Target, a bacterial HMA domain-containing protein: MNDTLKFKTNIKCSSCVAKVTPFLDAEEGIKQWQVDTTTADKILTVETNGMTESEIKEAVEKLGFKIESV

Starting design, an antibody Fv: VH: EVKLDETGGGLVQPGRPMKLSCVASGFDFDDYYFNWVRQSPEKGLEWVAQIDREIYNSETYYSDSVKGRFTISRDDSKSSVYLQMNNLRVEDMGIYYCTGPRMIDRYWGQGTSVTVSS VL: DVVMTQTPLSLPVSLGDQASISCRSSQSHDDELFPKLIRWYLQKPGQSPKVLIYKASKLASGVPDRFSGSGSGTDFTLKISRVEAEDLGVYFCSQTLGYSSTFGGGTKLEIK

The two are predicted to dock like this:
């Protein structure tokens, strides 16, 4: 199911976004993604194209960031 | 269809400036970061600079070889990326490519040639 | 800086031969993550580089299946099972960790 998923993260700055970008952009199961670094929750929004919530969380955790479902 | 079209290259004397432009089409320009990569016979392919999306303050990054001399910029209203090159050196000579939008479908323009010679 | 060392620099072949090109990185961060950053390009004379393989092993759209990529850790390989005339040119590997990319020095695939 193609859906929009939201996660609370600690991806707080431009350099943090730059670190995750090449990995998230490489995933065929992610249609589009964006981090809102302007709020306290640092919400990662993902338009999925086949990648599950748990797969997204695992990928972000492997990059050294905290993430939890919203 | 994704297109990247670099212009602005040519012959320049050492120490002089030059500005490159890259016009993009076929995708939503605002959603993507962009790079300049150059190619020379001596050094091969060499990453030069990156500019991120406006929502991340258009953050810029430079290779050590150009830091302080080159400035990358973007104008989202014109779907364009620029490279201002100041104090050009012979080692800056090469073909400059604009690249984007994503890792999977990384597109390169045709390149624009920069010759630095007395 | 991650240095990508590519061998051989020149690979003379006959059409129909198998070809193999090696790329070694000076460092790796993680065996699962680093291959995701690896791409292979082909540059034909007078053209810009074109992506052949991304994520170390995935064929880009329109690339024939005689091309394959593999590798882990710091060692990556591009193979062509049966070289055709359209495959001639210079091959580059690359990695993109964060915002910067580094490229191998290139391998010229040419007729012997």
């Amino acid at each position: 199911m193609n859906d929009t998923l939201k996660f609370k993260t600690n991806i707080k700055c431009s350099s943090c976004v730059a670190k995750v970008t090449p990995f998230l952009d490489a995933e065929e199961g992610i249609k589009q993604w964006q981090v809102d670094t302007t709020t306290a929750d640092k919400i990662l929004t993902v338009e999925t194209n086949g990648m599950t919530e748990s797969e997204i969380k695992e990928a972000v955790e492997k990059l050294g960031f905290k993430i939890e479902s919203v | 269809e994704v297109k990247l079209d670099e212009t602005g290259g040519g012959l320049v004397q050492p120490g002089r400036p030059m500005k490159l432009s890259c016009v993009a089409s076929g995708f939503d320009f605002d959603d993507y970061y962009f790079n300049w990569v150059r190619q020379s016979p001596e050094k091969g392919l060499e990453w030069v600079a990156q500019i991120d999306r406006e929502i991340y303050n258009s953050e810029t990054y430079y290779s050590d070889s150009v830091k302080g001399r080159f400035t990358i910029s973007r104008d989202d209203s014109k779907s364009s990326v620029y490279l201002q090159m100041n104090n050009l050196r012979v080692e800056d000579m090469g073909i400059y490519y604009c690249t984007g939008p994503r890792m999977i479908d990384r597109y390169w323009g045709q390149g624009t040639s920069v010759t630095v010679s007395s | 800086d991650v240095v990508m060392t590519q061998t051989p620099l020149s690979l003379p072949v006959s059409l129909g031969d198998q070809a193999s090109i090696s790329c070694r990185s000076s460092q790796s961060h993680d065996d699962e993550l680093f291959p995701k950053l690896i791409r292979w390009y082909l540059q034909k004379p007078g053209q810009s580089p074109k992506v052949l393989i991304y994520k170390a092993s995935k064929l880009a759209s329109g690339v024939p299946d005689r091309f394959s990529g593999s590798g882990s850790g710091t060692d990556f390989t591009l193979k062509i099972s049966r070289v055709e005339a359209e495959d001639l040119g210079v091959y580059f590997c690359s990695q993109t960790l964060g915002y910067s990319s580094t490229f191998g020095g290139g391998t010229k695939l040419e007729i012997k």

The site on the target centred on a helical stretch from S14 to A26, the loop holding E27, E28 and I30, and the strand from K31 to V35, with K62 and L63 contributed by a second helix. In the starting design, the heavy chain ran along the first helix, the loop and the strand, while the light chain covered target P22, F23 and L63 and paired charges with target E27, E28 and K62. Residues are numbered sequentially along each chain, with no antibody numbering scheme. All structures and changes in binding described here were computed, and none was measured. Each variant was built on the incumbent, the best design up to that point, and compared with it.

Light-chain Y54D replaced a framework tyrosine that hydrogen-bonded to target E28. The variant came out behind in the prediction, and the edit was dropped. The aspartate made no lasting contact with the target. Light-chain K58 picked up a salt bridge to E28, but heavy-chain M103 lost its contacts with target P22, D25 and A26. A short, negative side chain was probably a poor substitute for a hydrogen-bond donor beside this acidic loop.

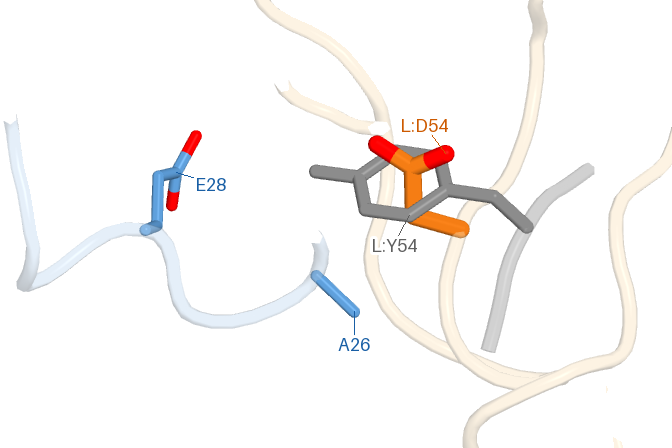
Light-chain Y54D near target A26 and E28, with the old side chain in gray, the new one in orange and target residues in blue. In every panel, a dashed line is a polar contact in that particular model; only those that persist from model to model count as bonds in the text.

Light-chain L33F changed a CDR-L1 leucine that lay against target F23, K62 and L63. This variant was predicted to bind much more weakly, so the leucine stayed. Its pose was too uncertain for contacts to be read. One possibility is that a flat, rigid ring could not settle between the two helices as the branched leucine had.

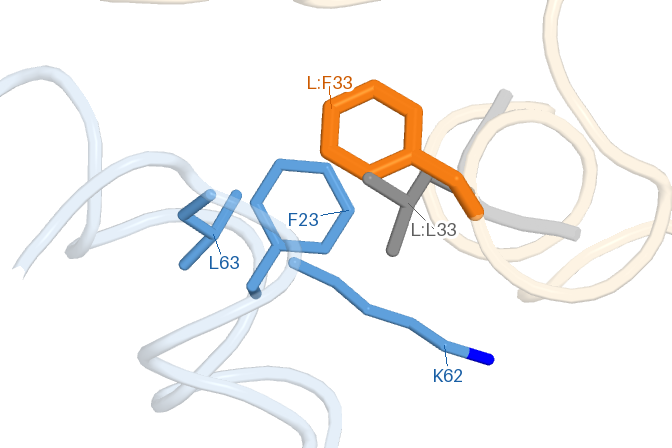
Light-chain L33F with target F23, K62 and L63.

Light-chain S101T added a methyl group to a CDR-L3 serine that had no stable contact with the target. Predicted binding was essentially unchanged, and the incumbent stood. The threonine did not engage the target either. Elsewhere, heavy-chain R102 gained a salt bridge to target D25 and hydrogen bonds to the backbone of L24 and E27, while light-chain K55 lost its salt bridge to target E28. These shifts brought no clear net benefit.

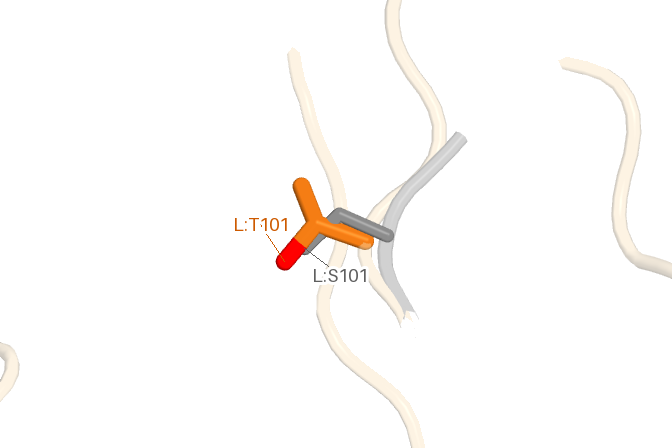
Light-chain S101T, with no target residue close enough to be drawn.

Light-chain L37G removed the CDR-L1 side chain that rested on target P22 and F23. In the prediction it fell behind the incumbent, and it was discarded. The variant could not be placed on the target with confidence, so any explanation is tentative. Glycine would have left a hydrophobic patch uncovered and may also have loosened the loop.

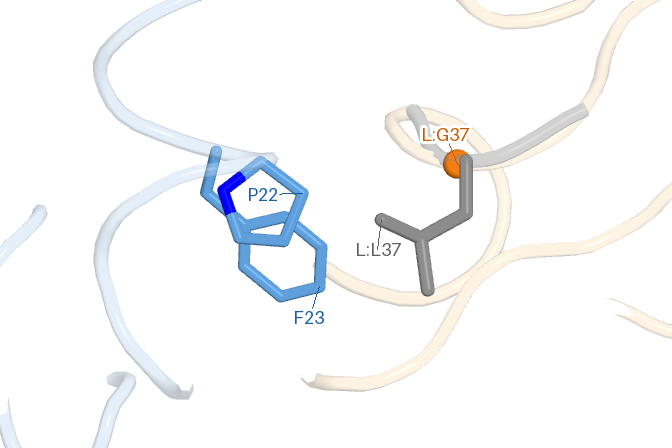
Light-chain L37G beside target P22 and F23.

Light-chain G98E put a glutamate in CDR-L3, where the glycine had only grazed target A18 and P22. The variant was predicted to bind more tightly and became the incumbent. E98 lay against target K19, and heavy-chain Y33 gained a hydrogen bond to target D25. The longer side chain probably filled space that glycine had left empty. Its negative charge would also suit a neighbouring lysine, although no salt bridge was seen.

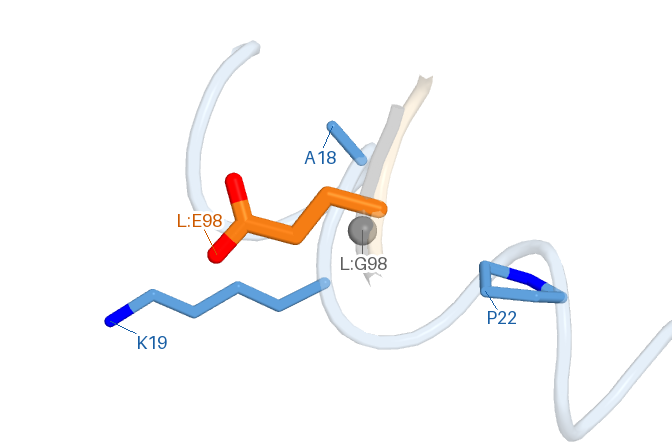
Light-chain G98E with target A18, K19 and P22.

Light-chain L37M exchanged the leucine over target P22 and F23 for an unbranched hydrophobic residue. Binding was predicted to be weaker, and leucine was retained. Methionine touched the same two residues, so the contacts alone did not explain the loss. Taken with the glycine variant, the result suggested that this patch favored the compact shape of leucine, and that hydrophobicity was not enough.

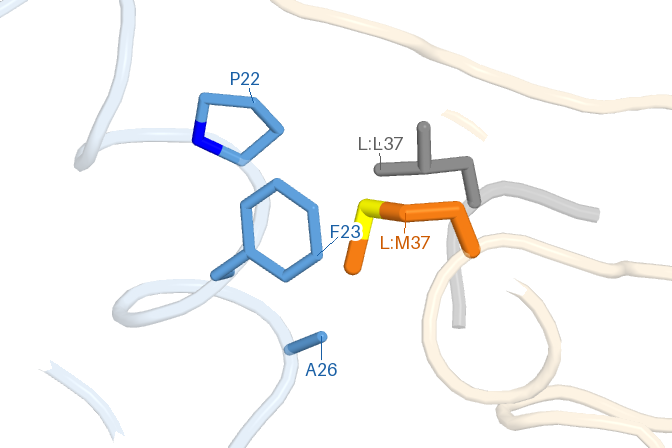
Light-chain L37M near target P22, F23 and A26.

Heavy-chain Y33W enlarged a CDR-H1 tyrosine that sat against target T21 and hydrogen-bonded to D25. It came out behind in the prediction and was not kept. Tryptophan preserved both interactions, but light-chain E32 and Y54 lost close packing with target K62 and E28, respectively. The larger ring may have shifted the Fv enough to loosen the light-chain side of the interface.

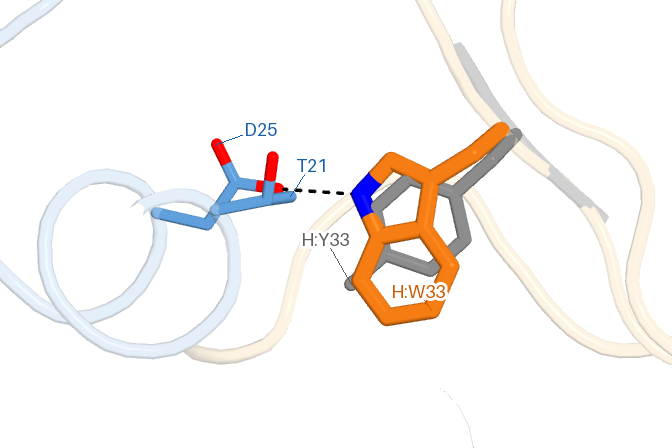
Heavy-chain Y33W with target T21 and D25.

Heavy-chain D52Q replaced a CDR-H2 aspartate that made no persistent contact with the target. The prediction put this variant ahead, and it took over as the incumbent, with light-chain G98E carried along. The glutamine just reached target V17 and T21. Light-chain E98 gained contact with target A18, heavy-chain I104 moved from target A26 to P22, and heavy-chain R53 gave up its contacts with target T21 and W33. A neutral amide was plausibly easier to bury beside valine and threonine than a carboxylate, though the wider rearrangement could also have contributed.

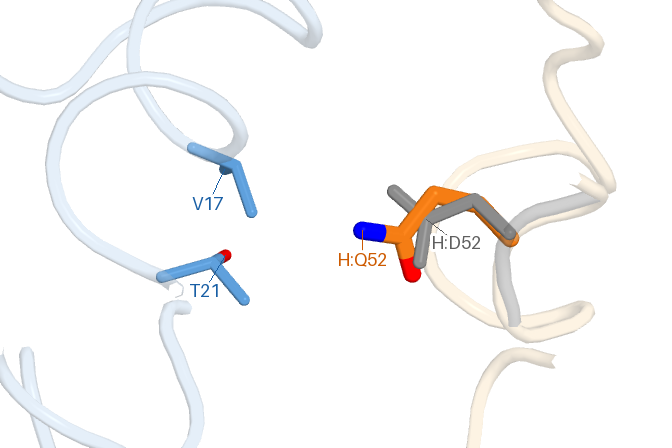
Heavy-chain D52Q next to target V17 and T21.

Heavy-chain P101I changed a CDR-H3 proline that had no steady hold on the target. Tighter binding was predicted, and the edit joined the previous two in a new incumbent. The isoleucine itself only brushed target D25, and most of the change was in its neighbours. Heavy-chain M103 gained contact with target I30 and K31, while heavy-chain R102 gained a hydrogen bond to target Q32 and lost one to the backbone of I30. Contacts were also lost between heavy-chain I104 and target P22, and between light-chain K55 and target E27. Removing the backbone constraint of proline may have let the loop settle against the target's strand.

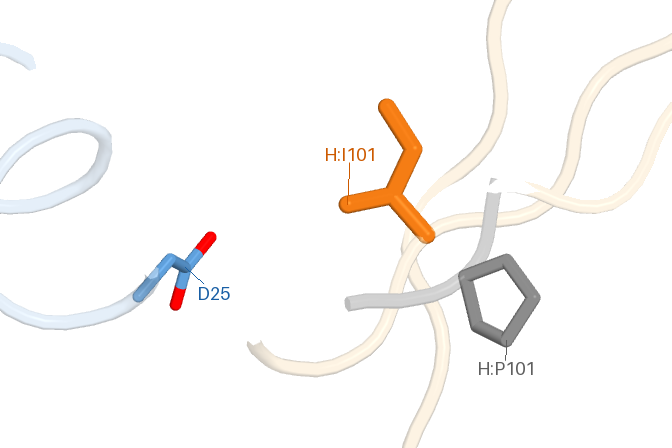
Heavy-chain P101I beside target D25.

Heavy-chain Y33F removed the hydroxyl from the tyrosine that touched target T21 and hydrogen-bonded to D25. The variant came out level in the prediction, so the incumbent kept its tyrosine. Phenylalanine still lay against T21 but could not make the hydrogen bond. Heavy-chain R102 also lost a hydrogen bond to the backbone of target K31, and heavy-chain M103 lost contact with target Q32. Since tryptophan had kept the D25 bond and fared worse, ring size seemed to matter more here than hydrogen bonding.

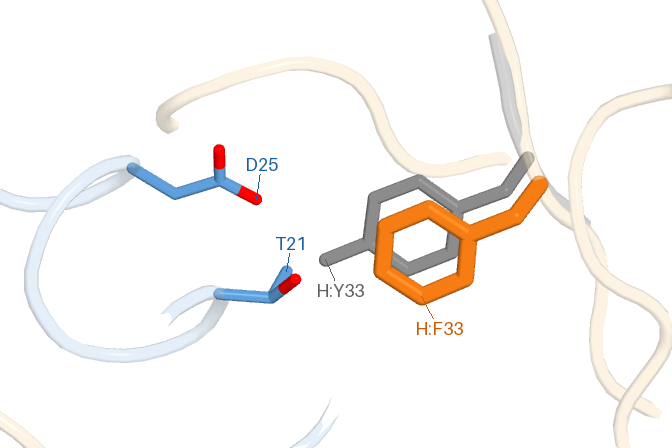
Heavy-chain Y33F with target T21 and D25.

Light-chain L33W placed a tryptophan where the leucine, in this incumbent, contacted target F23 and L63. The variant was predicted to bind more weakly and was set aside. Tryptophan touched both residues and K62 as well, so wider contact did not mean a better fit. Both aromatic replacements had now fallen behind, which pointed to a preference for an aliphatic shape. Size alone was an unlikely explanation, because the smaller phenylalanine had suffered the larger setback, albeit in an earlier design.

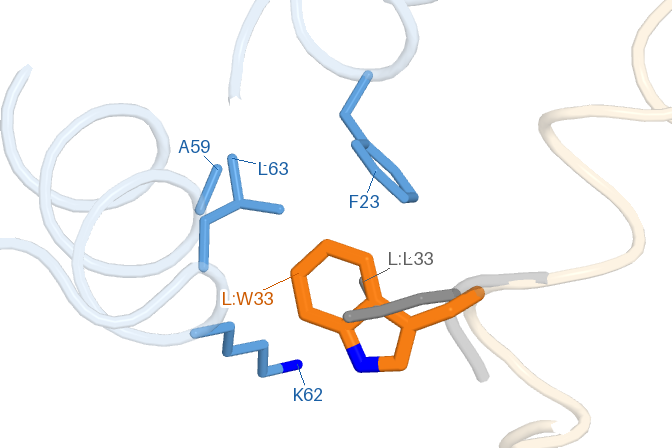
Light-chain L33W among target F23, A59, K62 and L63.

Heavy-chain I104F introduced a ring at a CDR-H3 position where isoleucine touched target A26. The prediction showed no appreciable difference, and the incumbent remained. Phenylalanine spread across target A26, E27 and E28, and light-chain K55 gained a hydrogen bond to the A26 backbone. Against that, the hydrogen bonds from light-chain Y54 to target E28 and from heavy-chain R102 to the backbone of target K31 disappeared, as did the packing of light-chain K36 against target F23. The gains and losses apparently cancelled.

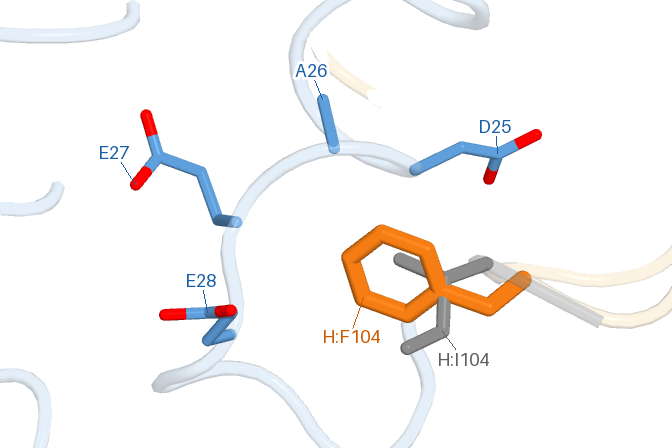
Heavy-chain I104F alongside target D25, A26, E27 and E28.

Heavy-chain M103E put a negative charge in place of the CDR-H3 methionine that nestled among target D25, I30, K31, Q32 and W33. This variant came out far behind in the prediction and was dropped. Glutamate kept contact with K31 and Q32, lost I30 and W33, and sat close to the like charge of D25. Hydrogen bonds from heavy-chain R102 to target Q32 and from light-chain Y54 to target E28 were lost, although light-chain K55 regained its salt bridge to target E27. Charge repulsion and the loss of hydrophobic contact were the likely causes.

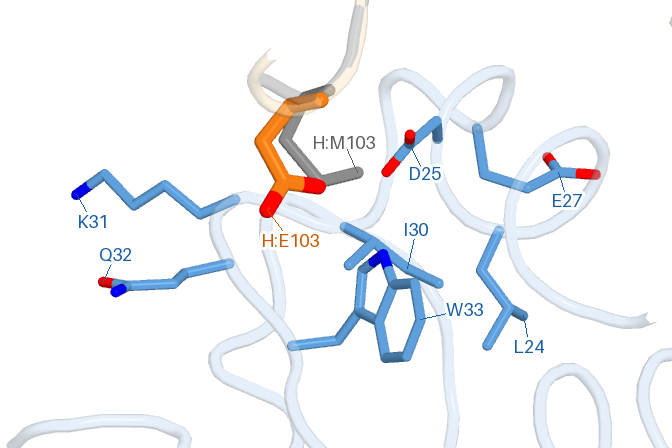
Heavy-chain M103E with nearby target residues including D25, I30, K31, Q32 and W33.

Heavy-chain R53Y replaced a CDR-H2 arginine that by then hydrogen-bonded to target Q34. Much weaker binding was predicted, so the arginine stayed. Tyrosine found no stable partner on the target. Heavy-chain R102 and M103 also lost contacts with target K31 and Q32, and small gains by light-chain L33 and K55 did not compensate. The reach and flexibility of arginine, and perhaps its positive charge, probably helped hold the heavy chain against the strand.

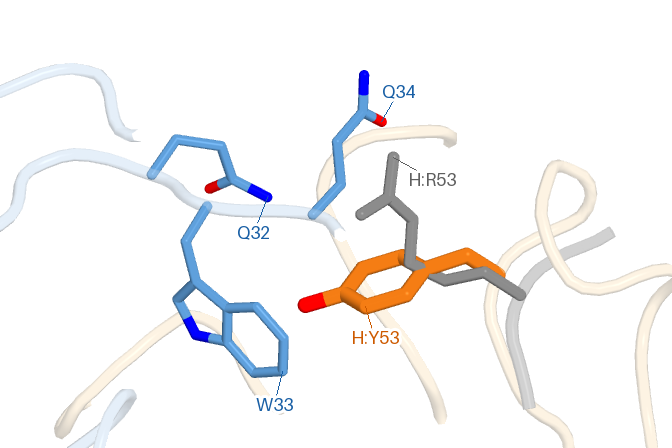
Heavy-chain R53Y near target Q32, W33 and Q34.

Heavy-chain M103W substituted a bulky aromatic residue for the methionine lying among target D25, I30, K31, Q32 and W33. The prediction placed it far behind the incumbent, and it was not adopted. Tryptophan touched Q32 and W33 and hydrogen-bonded to the W33 backbone, but it lost D25, I30 and K31. Neighbouring heavy-chain R102 lost its hydrogen bonds to target K31 and Q32. Together with the glutamate variant, this suggested that the spot needed a side chain that was both uncharged and slender.

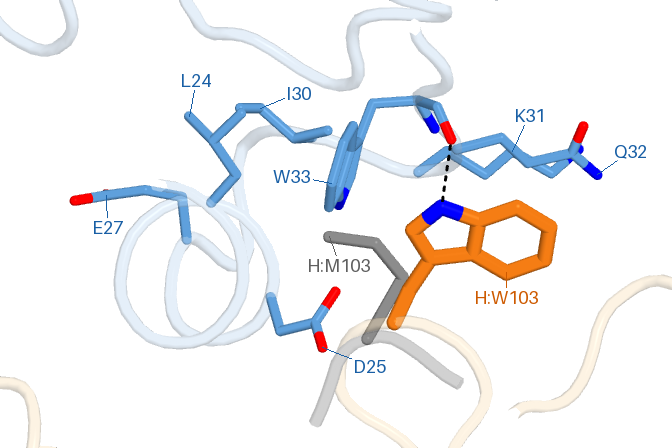
Heavy-chain M103W with surrounding target residues including D25, I30, K31, Q32 and W33.

The best design overall carried light-chain G98E, heavy-chain D52Q and heavy-chain P101I. It was predicted to bind much more tightly than the starting design, and its interface was modelled with confidence.

Final design: VH: EVKLDETGGGLVQPGRPMKLSCVASGFDFDDYYFNWVRQSPEKGLEWVAQIQREIYNSETYYSDSVKGRFTISRDDSKSSVYLQMNNLRVEDMGIYYCTGIRMIDRYWGQGTSVTVSS VL: DVVMTQTPLSLPVSLGDQASISCRSSQSHDDELFPKLIRWYLQKPGQSPKVLIYKASKLASGVPDRFSGSGSGTDFTLKISRVEAEDLGVYFCSQTLEYSSTFGGGTKLEIK

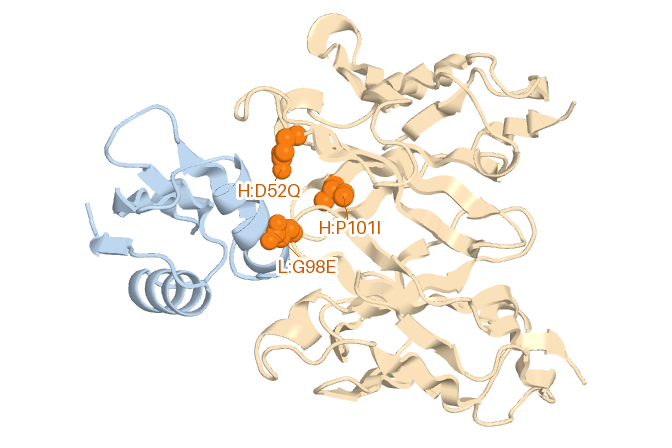
The final complex, with the target in pale blue, the binder in pale orange and side chains that differ from the start as orange spheres.

Against this target, the predictions favored a flexible, nonpolar methionine at heavy-chain 103, between target D25 and the start of the strand, and arginine at heavy-chain 53, reaching target Q34. They favored leucines at light-chain 33 and 37 over the hydrophobic patch of target P22, F23 and L63, and tyrosine over aspartate at light-chain 54, beside target E28. Heavy-chain 33 accepted either tyrosine or phenylalanine against target T21, and heavy-chain 104 either isoleucine or phenylalanine. Heavy-chain Y56 and R102 and light-chain E32, K36 and K55 supplied further hydrogen bonds and salt bridges, but were never varied.

All the predicted gains came from positions that had made little or no contact: glutamate at light-chain 98 near target K19, neutral glutamine at heavy-chain 52 near target V17 and T21, and isoleucine in place of proline at heavy-chain 101. The predictions argued against acidic side chains next to target D25 or E28, against aromatic rings at light-chain 33 and heavy-chain 53, against tryptophan at heavy-chain 33 and 103, and against glycine or methionine at light-chain 37.